Changing a Small Binder for a DUF402 Domain: Worked Problems

The target is a DUF402 domain-containing protein from Pontibacillus, and the binder is a 67-residue minibinder. Every structure and every outcome described here comes from computation, not from a laboratory measurement, so whether any of these designs really binds is unknown.

Target sequence: MKVKYADRSHWNRVKERSFSVHHENSESFQGAVAVLHIHKVQTRLVIPYEDSNICIADDGYVWVQHFPKGEHFTVTAMINQNGNVVQWYIDMIHAYGETEDGIPWYEDLYLDVVALPNGGYYTLDHDELDAAWRLGDITREQYDLALRTHRKVTSLLELGQFDILREAEKWVGSDEI

The site on the target is mostly strand, with loops at its edges. Leu45, Val46, Ile47, Pro48, Trp63 and Tyr89 give it a broad nonpolar surface, and Trp11 adds an aromatic face. Around this lie charged residues: Lys2, Arg13 and Arg44 are positive, while Asp125 and Glu128 are negative. A binder therefore has to cover greasy ground and also match charges at the rim.

Starting binder: MNEKERKELEEALMKEFVEAAKKQGKDGKKIFRRQVKAYKNPSLEELKKEFQVYIQELKDGNSFYNL

This is the structural model for those sequences.
């Protein structure tokens, strides 16, 4: 099981950044929001999908990551220079925590979903989840949790009811954070 | 033309991806093919620069699938 940190401090592609964490308790969202302003990159990051190539990181991009309280997923909205979300990256997770300095961390369950503005989505790394269970790196309960959470997420996406995708709009233009 | 040189460069970069991805338990050939596909008509110099950053990320365990 892999531990990830919301500030991406180990990611050397990003040369200059600003990072902040906000704990929200509104009617629409309860949980942590990690905001990463990407000011300067070594090179832009372009991801190929079946029908398109999507730049997910370049100078002036913002990554807004939502950690909904009590859920086993986290959602990263990747926002371009024009304030548009180019994709949402959804990690299935076992646990959430914060460092002494307030940096969110999470235990990644390998299985990921990418949602696109056109309404399409892709599941990634199911083979990594299967291998982790086969090799004893996760328990059966953790394996089943990843599958249940994935079904919840994809069902909500298919119904157009995954409302957390809209939460990132509230952070567009938040240069002062 | 330099089609032979481009093919030789791509093969060398693919080998570097395979070696870097091996430490992370990833399929380096698959990663390389995806990354080449992402760039429409890049120059040889663009391919070298972009791929070296990505190779370093693989070595560090910081590929985009681990972010």
């Amino acid at each position: 099981m892999k531990v990830k940190y919301a500030d991406r401090s180990h990611w050397n592609r990003v040369k200059e950044r600003s990072f902040s964490v906000h704990h929200e308790n509104s009617e629409s969202f309860q949980g942590a929001v990690a905001v990463l302003h990407i000011h300067k990159v070594q090179t832009r990051l372009v991801i190929p999908y079946e029908d398109s190539n999507i730049c997910i990181a370049d100078d002036g991009y913002v990554w807004v990551q939502h950690f909904p309280k009590g859920e086993h997923f986290t959602v990263t909205a990747m926002i371009n220079q024009n304030g548009n979300v180019v994709q949402w990256y959804i990690d299935m997770i076992h646990a959430y925590g914060e460092t002494e300095d307030g940096i969110p961390w999470y235990e990644d369950l390998y299985l990921d979903v990418v949602a696109l503005p056109n309404g399409g989505y892709y599941t990634l790394d199911h083979d990594e989840l299967d291998a982790a269970w086969r090799l004893g790196d996760i328990t059966r309960e953790q394996y089943d949790l990843a599958l249940r959470t994935h079904r919840k997420v994809t069902s909500l996406l298919e119904l157009g009811q995954f409302d957390i995708l809209r939460e990132a709009e509230k952070w567009v233009g938040s240069d002062e954070i | 033309m330099n089609e032979k040189e481009r093919k030789e460069l791509e093969e060398a970069l693919m080998k570097e991806f395979v070696e870097a991805a091996k430490k992370q338990g990833k399929d380096g050939k698959k990663i390389f093919r995806r990354q080449v596909k992402a760039y429409k008509n890049p120059s040889l110099e663009e391919l070298k620069k972009e791929f070296q950053v990505y190779i370093q990320e693989l070595k560090d365990g910081n590929s985009f699938y681990n972010l």

Each variant below is built from the running best, which is the starting binder at first. A variant becomes the new running best only if its computed binding goes up; otherwise its substitutions are dropped.

Problem: The variant has glutamine in place of Lys26 and glutamate in place of Arg34. In the starting binder, Lys26 sits in a loop and forms a salt bridge with target Glu128, while Arg34, on the second helix, packs against target Pro48. Does binding survive the loss of both positive charges?

Solution: The pair is predicted to be neutral, and the running best stays as it is. Gln26 has no steady partner on the target, but Glu34 still lies against Pro48, and the binder's Tyr39 now packs on Arg44 and Val46. Those contacts may make up for the missing salt bridge.

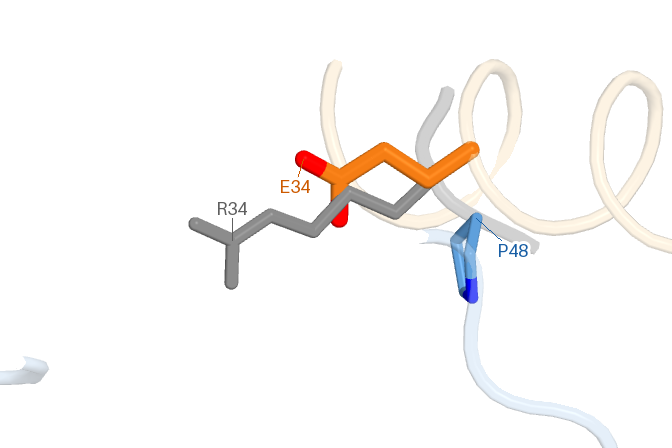
Glutamate in place of binder Arg34, near target Pro48, with the old side chain in gray, the new one in orange and the target's residues in blue. In every panel, a dashed line is a polar contact in that particular model; only those that persist from model to model count as bonds in the text.

Problem: Three substitutions come together: lysine in place of Glu50, asparagine in place of Asp60 and phenylalanine in place of Leu67. Glu50, on the third helix, hydrogen-bonds to and packs on target Thr43. Asp60 makes only slight contact with Asn12. Leu67, at the chain's end, packs on Trp11 and Trp63. What happens when all three change?

Solution: The variant is predicted to weaken binding, and it is not carried forward. The model settles on no reliable arrangement, so the new contacts cannot be read. One possible factor is that Lys50 brings positive charge toward target Arg13, but the three substitutions cannot be separated.

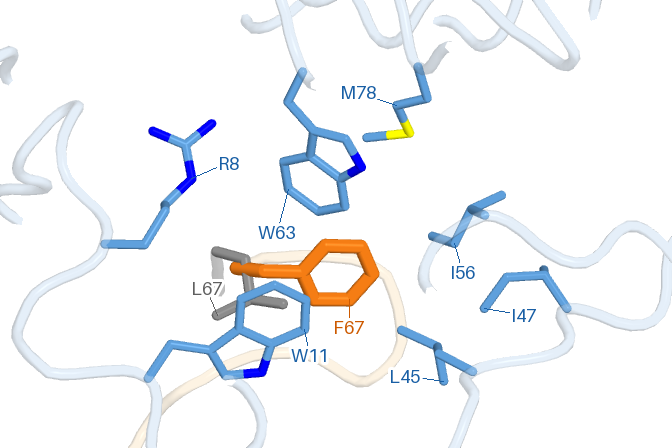
Phenylalanine in place of binder Leu67, with target residues Arg8, Trp11, Leu45, Ile47, Ile56, Trp63 and Met78.

Problem: Histidine in place of Lys26 is tried alone. Lys26 has its salt bridge with target Glu128. Can a shorter, less strongly charged side chain do the same work?

Solution: Computed binding hardly moves, so the running best is kept. His26 only grazes Glu128. Elsewhere, Arg34 gains a hydrogen bond to the backbone of Pro48, Ala38 packs on Asn53 and Tyr39 packs on Arg44. The salt bridge probably contributes little at this stage, or the new contacts offset its loss.

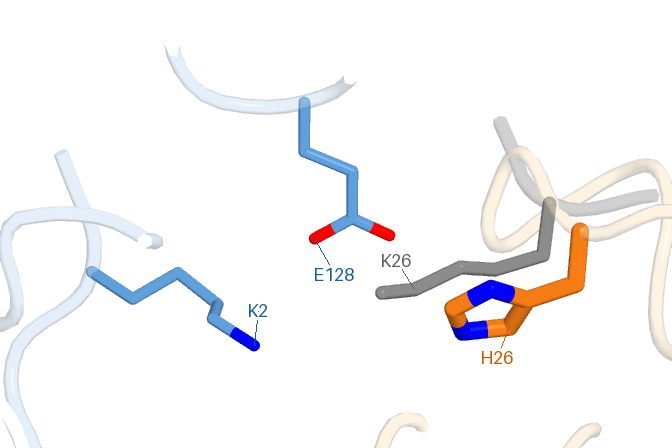
Histidine in place of binder Lys26, with target residues Lys2 and Glu128.

Problem: Histidine in place of Asn66 is the only substitution. Asn66 lies in the loop near the chain's end and hydrogen-bonds to target Lys2. What does an aromatic ring that can also form hydrogen bonds do here?

Solution: This substitution is predicted to strengthen binding by a large margin, and it becomes the running best. His66 hydrogen-bonds to target Asp125 and packs on it, and Tyr39 gains a backbone hydrogen bond to Arg44. In exchange, Phe64 gives up Ile47 and Leu67 gives up Trp11. Histidine, which can carry some positive charge, likely suits the acidic Asp125.

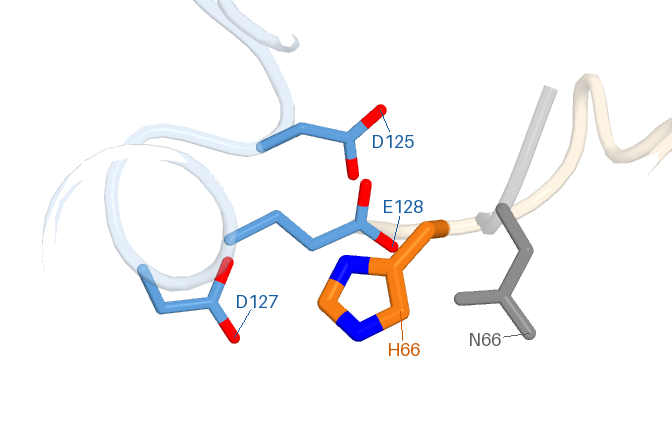
Histidine in place of binder Asn66, with the old binder laid onto the new pose and target residues Asp125, Asp127 and Glu128.

Problem: The next variant has phenylalanine in place of Tyr39 and glutamate in place of Lys48. Tyr39 packs on target Arg44 and Val46, its side chain hydrogen-bonds to the backbone of both, and its own backbone hydrogen-bonds to Arg44. Lys48 has no steady contact. How much does one hydroxyl group matter?

Solution: Computed binding goes down sharply, and the running best stands. Phe39 still packs on Arg44 and Val46, but all of the hydrogen bonds are gone. Phenylalanine has no hydroxyl, which likely explains the loss of the side-chain bonds, although Glu48 may share the blame.

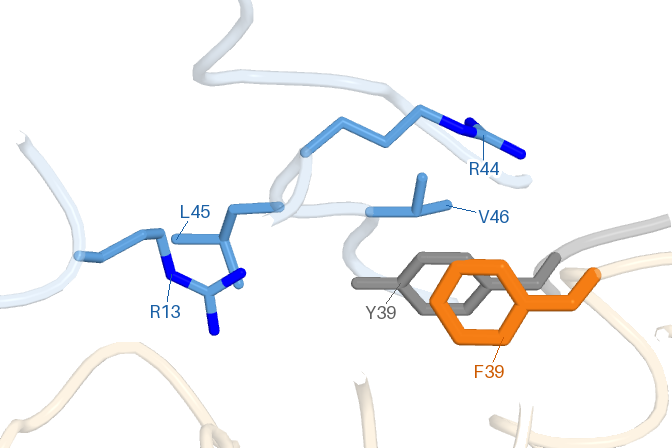
Phenylalanine in place of binder Tyr39, with target residues Arg13, Arg44, Leu45 and Val46.

Problem: Valine in place of Ala38 stands alone. Ala38, on the second helix, packs on target Pro48 and Asn53. Does a larger nonpolar side chain help it cover the strand?

Solution: Here it is predicted to be deleterious, and it is set aside. Val38 does reach Val46 as well as Pro48 and Asn53, and Lys26 gains salt bridges with Asp125 and Glu128. But the neighboring Tyr39 loses its packing and hydrogen bonds with Arg44. The extra bulk may disturb that neighbor in this version of the binder.

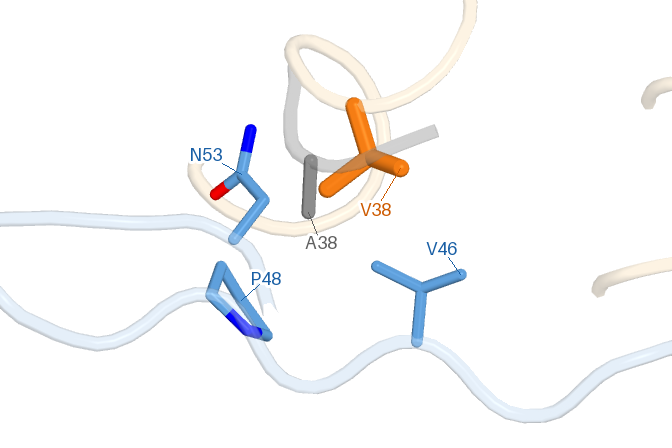
Valine in place of binder Ala38, with target residues Val46, Pro48 and Asn53.

Problem: Tyrosine in place of Glu50 is combined with aspartate in place of His66. Glu50 now forms a salt bridge with target Arg13, and His66 hydrogen-bonds to and packs on Asp125. Can other chemistry serve at these two positions?

Solution: The variant is expected to hurt binding, so neither substitution is kept. Tyr50 packs on Thr43 instead, and Asp66 forms a salt bridge with Lys2. Binder contacts from Tyr39 and Glu46 to Arg44 also disappear. A negative side chain at position 66 is a poor match for Asp125, which may be part of the reason.

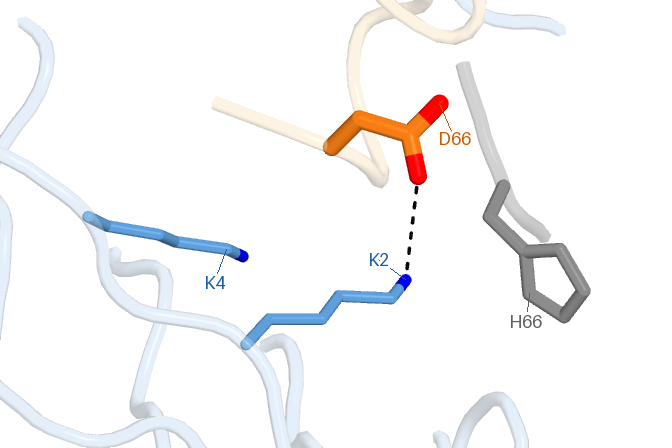
Aspartate in place of binder His66, with the old binder laid onto the new pose and target residues Lys2 and Lys4.

Problem: This variant carries glutamate in place of Lys49, asparagine in place of Glu50 and alanine in place of Phe64. Lys49 packs on target Gln42 and Thr43, Glu50 pairs with Arg13, and the loop residue Phe64 packs on Trp11, Leu45, Ile56, Trp63 and Tyr89. What is left when the large ring goes?

Solution: Computed binding goes down, and the running best is unchanged. Glu49 keeps the same neighbors, and Asn50 turns to Thr43. Ala64 has only faint contact with Leu45 and Ile47. Alanine is probably too small to cover the nonpolar patch, though the loss of charge at position 50 could also count.

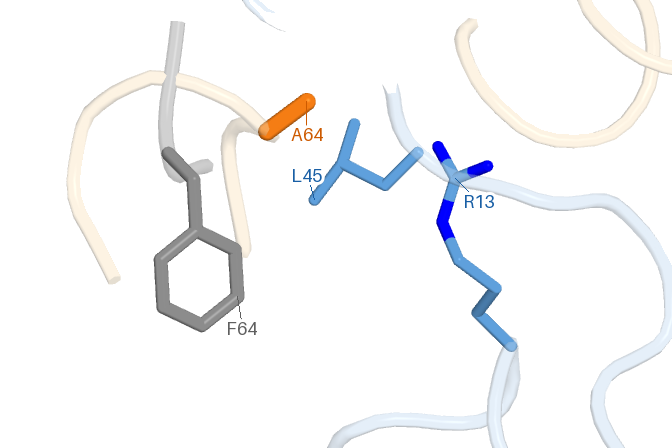
Alanine in place of binder Phe64, with the old binder laid onto the new pose and target residues Arg13 and Leu45.

Problem: Aspartate in place of Glu50, glutamate in place of Gly61 and tyrosine in place of His66 are made together. Glu50 has its salt bridge with Arg13, Gly61 only brushes Lys2, and His66 holds Asp125. Is a larger aromatic residue as good at position 66?

Solution: The variant is predicted to weaken binding greatly, and it is dropped. The binder shifts on the target. Tyr66 packs on Leu45 rather than Asp125, Asp50 contacts Thr43 rather than Arg13, and Glu61 finds no steady partner. Tyrosine's greater bulk may not fit beside Asp125, but the result belongs to all three substitutions.

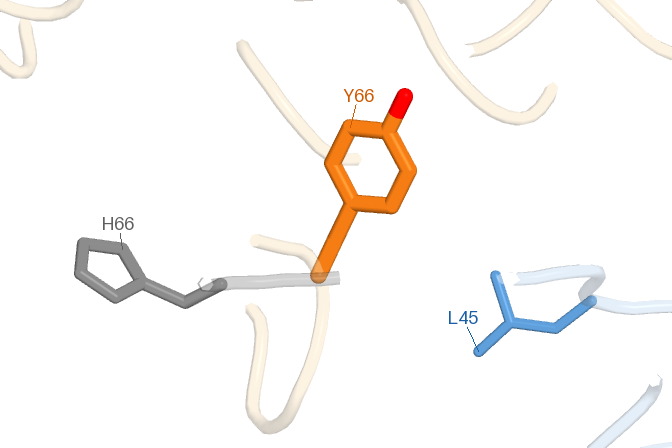
Tyrosine in place of binder His66, with the old binder laid onto the new pose and target residue Leu45.

Problem: Phenylalanine in place of Gln35 joins histidine in place of Glu50 and methionine in place of Tyr54. Gln35, on the second helix, hydrogen-bonds to the backbone of target Val46. Glu50 pairs with Arg13, and Tyr54 has no steady contact. Is it worth trading polar contacts for nonpolar ones?

Solution: The trio is predicted to be beneficial and becomes the running best. Phe35 packs on Ile47 and Pro48, His50 hydrogen-bonds to Thr43, and Met54 makes only passing contact with Arg13. The pose shifts, and some polar contacts with Arg44 are lost. A large nonpolar ring suits this greasy strand, though the gain cannot be assigned to it alone.

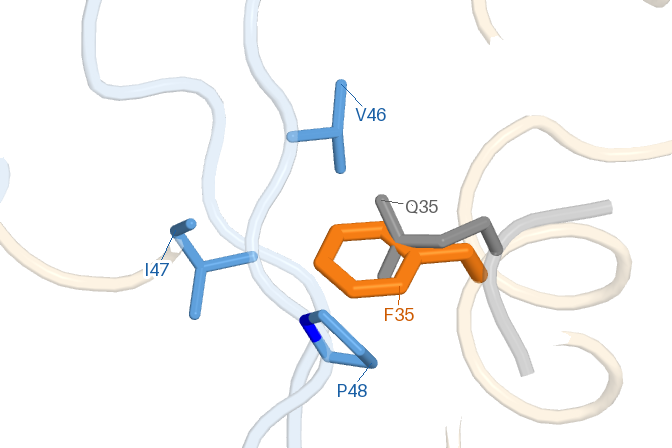
Phenylalanine in place of binder Gln35, with target residues Val46, Ile47 and Pro48.

Problem: Lysine replaces Tyr39, leucine replaces Glu57 and alanine replaces Leu67. Tyr39 packs on Arg44 and Val46 and hydrogen-bonds to their backbone. Glu57, on the third helix, hydrogen-bonds to Trp11, forms a salt bridge with Arg13 and packs on both. Leu67 packs on Trp11, and its backbone hydrogen-bonds to Arg8. Can the binder spare these?

Solution: Computed binding falls a long way, and the running best remains. No dependable pose emerges, so there are no new contacts to describe. Leucine cannot form a salt bridge with Arg13, which is one likely cost among three.

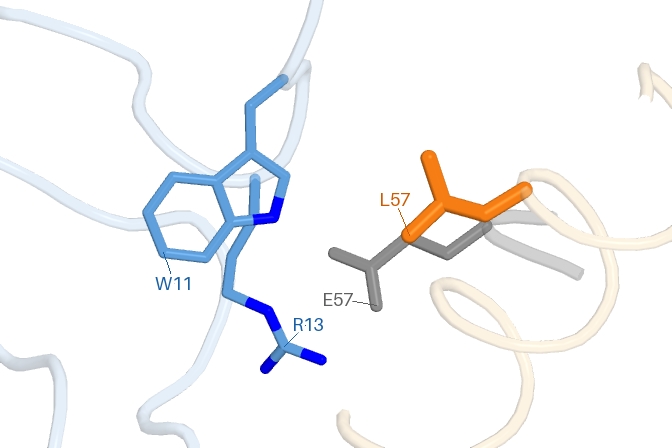
Leucine in place of binder Glu57, with the variant laid onto the earlier design's pose and target residues Trp11 and Arg13.

Problem: Valine in place of Ala38 returns, now with glutamate in place of Lys40. Ala38 packs on target Pro48 and Asn53, and Lys40, in the loop, has no steady contact. Does the new setting change the answer?

Solution: This time the variant is predicted to strengthen binding, and it is the new running best. Val38 packs on Val46 and Pro48. Tyr39 loses its side-chain hydrogen bond to the backbone of Val46, while Tyr65 gains one to Arg13 and His66 packs on Leu124. Valine's added nonpolar surface may help here. Glu40 still touches nothing steadily, so its share is unclear.

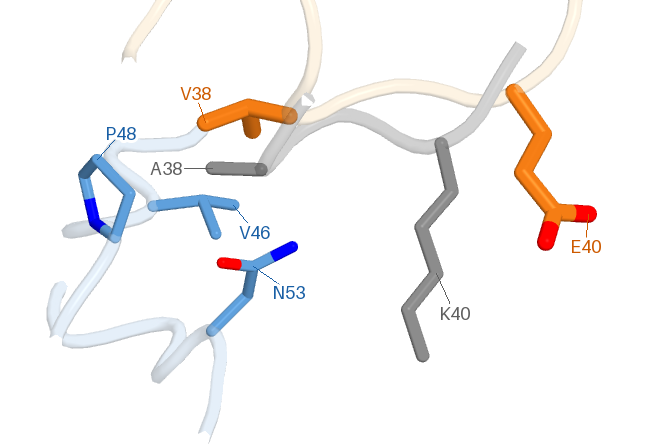
Valine in place of binder Ala38 and glutamate in place of binder Lys40, with target residues Val46, Pro48 and Asn53.

Problem: Lysine replaces both Glu57 and Phe64, and alanine replaces Leu67. Glu57 holds Trp11 and Arg13, Phe64 packs on Trp11, Leu45, Trp63 and Tyr89, and Leu67 packs on Pro48. Can positive charge work on this side of the interface?

Solution: The variant is expected to hurt binding badly, and it is discarded. Again the model gives no pose firm enough to read. Lys57 would set like charge against Arg13, a plausible contributor, but the three effects cannot be told apart.

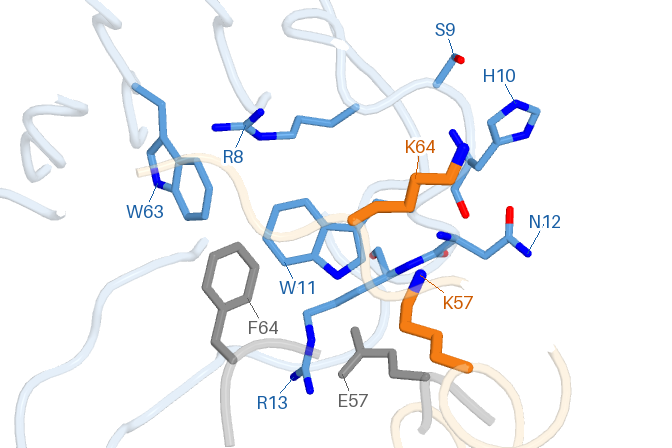
Lysine in place of binder Phe64 and Glu57, with the variant laid onto the earlier design's pose and target residues Arg8, Ser9, His10, Trp11, Asn12, Arg13 and Trp63.

Problem: Glutamate in place of Asn62 is a lone substitution. Asn62, in a loop, hydrogen-bonds to the backbone of target His10 and packs on Trp11. Is that hydrogen bond essential?

Solution: Apparently not: the substitution is predicted to be neutral, and the running best stays. Glu62 keeps Trp11 but loses the bond to His10. Phe64 also lets go of Tyr89, and Tyr65 of Leu45. The contacts alone do not explain why these losses cost so little.

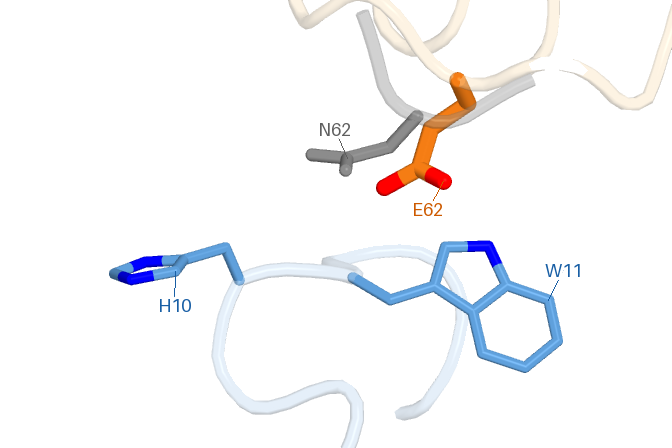
Glutamate in place of binder Asn62, with target residues His10 and Trp11.

Problem: Glutamine in place of Phe35 restores the original residue there, and proline in place of Tyr65 changes the loop. Phe35 packs on Ile47 and Pro48, while Tyr65 hydrogen-bonds to Arg13 and packs on Leu45. Can both aromatic rings go?

Solution: Computed binding goes down, and neither substitution is kept. The pose shifts. Gln35 recovers its hydrogen bond to the backbone of Val46, and Pro65 packs on Tyr89, but His66 loses Asp125. Proline has no side-chain group to hydrogen-bond with Arg13, which may matter, as may the lost ring at position 35.

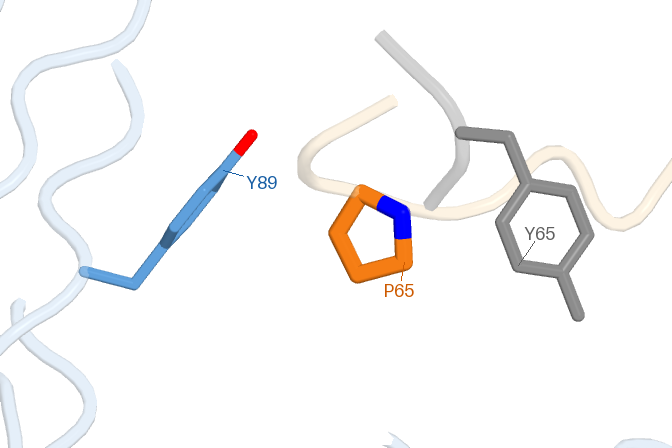
Proline in place of binder Tyr65, with the old binder laid onto the new pose and target residue Tyr89.

The overall best is therefore the variant that paired Val38 with Glu40. It also carries Phe35, His50, Met54 and His66, and its computed binding is far above that of the starting binder.

Final binder: MNEKERKELEEALMKEFVEAAKKQGKDGKKIFRRFVKVYENPSLEELKKHFQVMIQELKDGNSFYHL

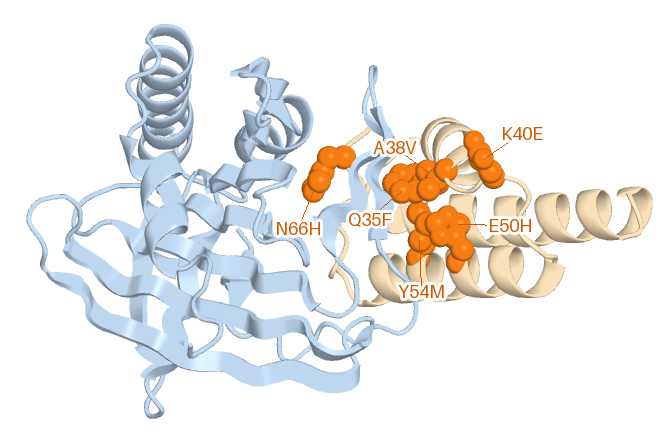
The whole final complex, with the target in pale blue, the binder in pale orange and the side chains that differ from the start as orange spheres.

What does this target want from a binder? The predictions favor histidine at position 66, facing Asp125. That is the clearest lesson, because the switch from asparagine was tested alone; aspartate and tyrosine there both came with losses, though in company. They also favor nonpolar side chains over the strand: Phe64 across Trp11, Leu45, Trp63 and Tyr89, and probably Phe35 on Ile47 and Pro48. Val38 depends on its setting, since it hurt alone in an earlier binder and helped later beside Glu40.

Tyr39 looks worth keeping for both its ring and its hydroxyl, and Glu57 for its negative charge against Arg13. Leu67 seems best left as leucine. For these three, every test included other substitutions, so the advice is tentative. Positions 26 and 62 tolerate change, and position 34 seems to as well. At position 50, only histidine appeared in an improved variant, and it has no steady contact in the final model, so its role stays open. What to avoid, as far as the predictions go, is positive charge near Arg13, negative charge beside Asp125, and small or charged residues where Phe64 covers the nonpolar patch.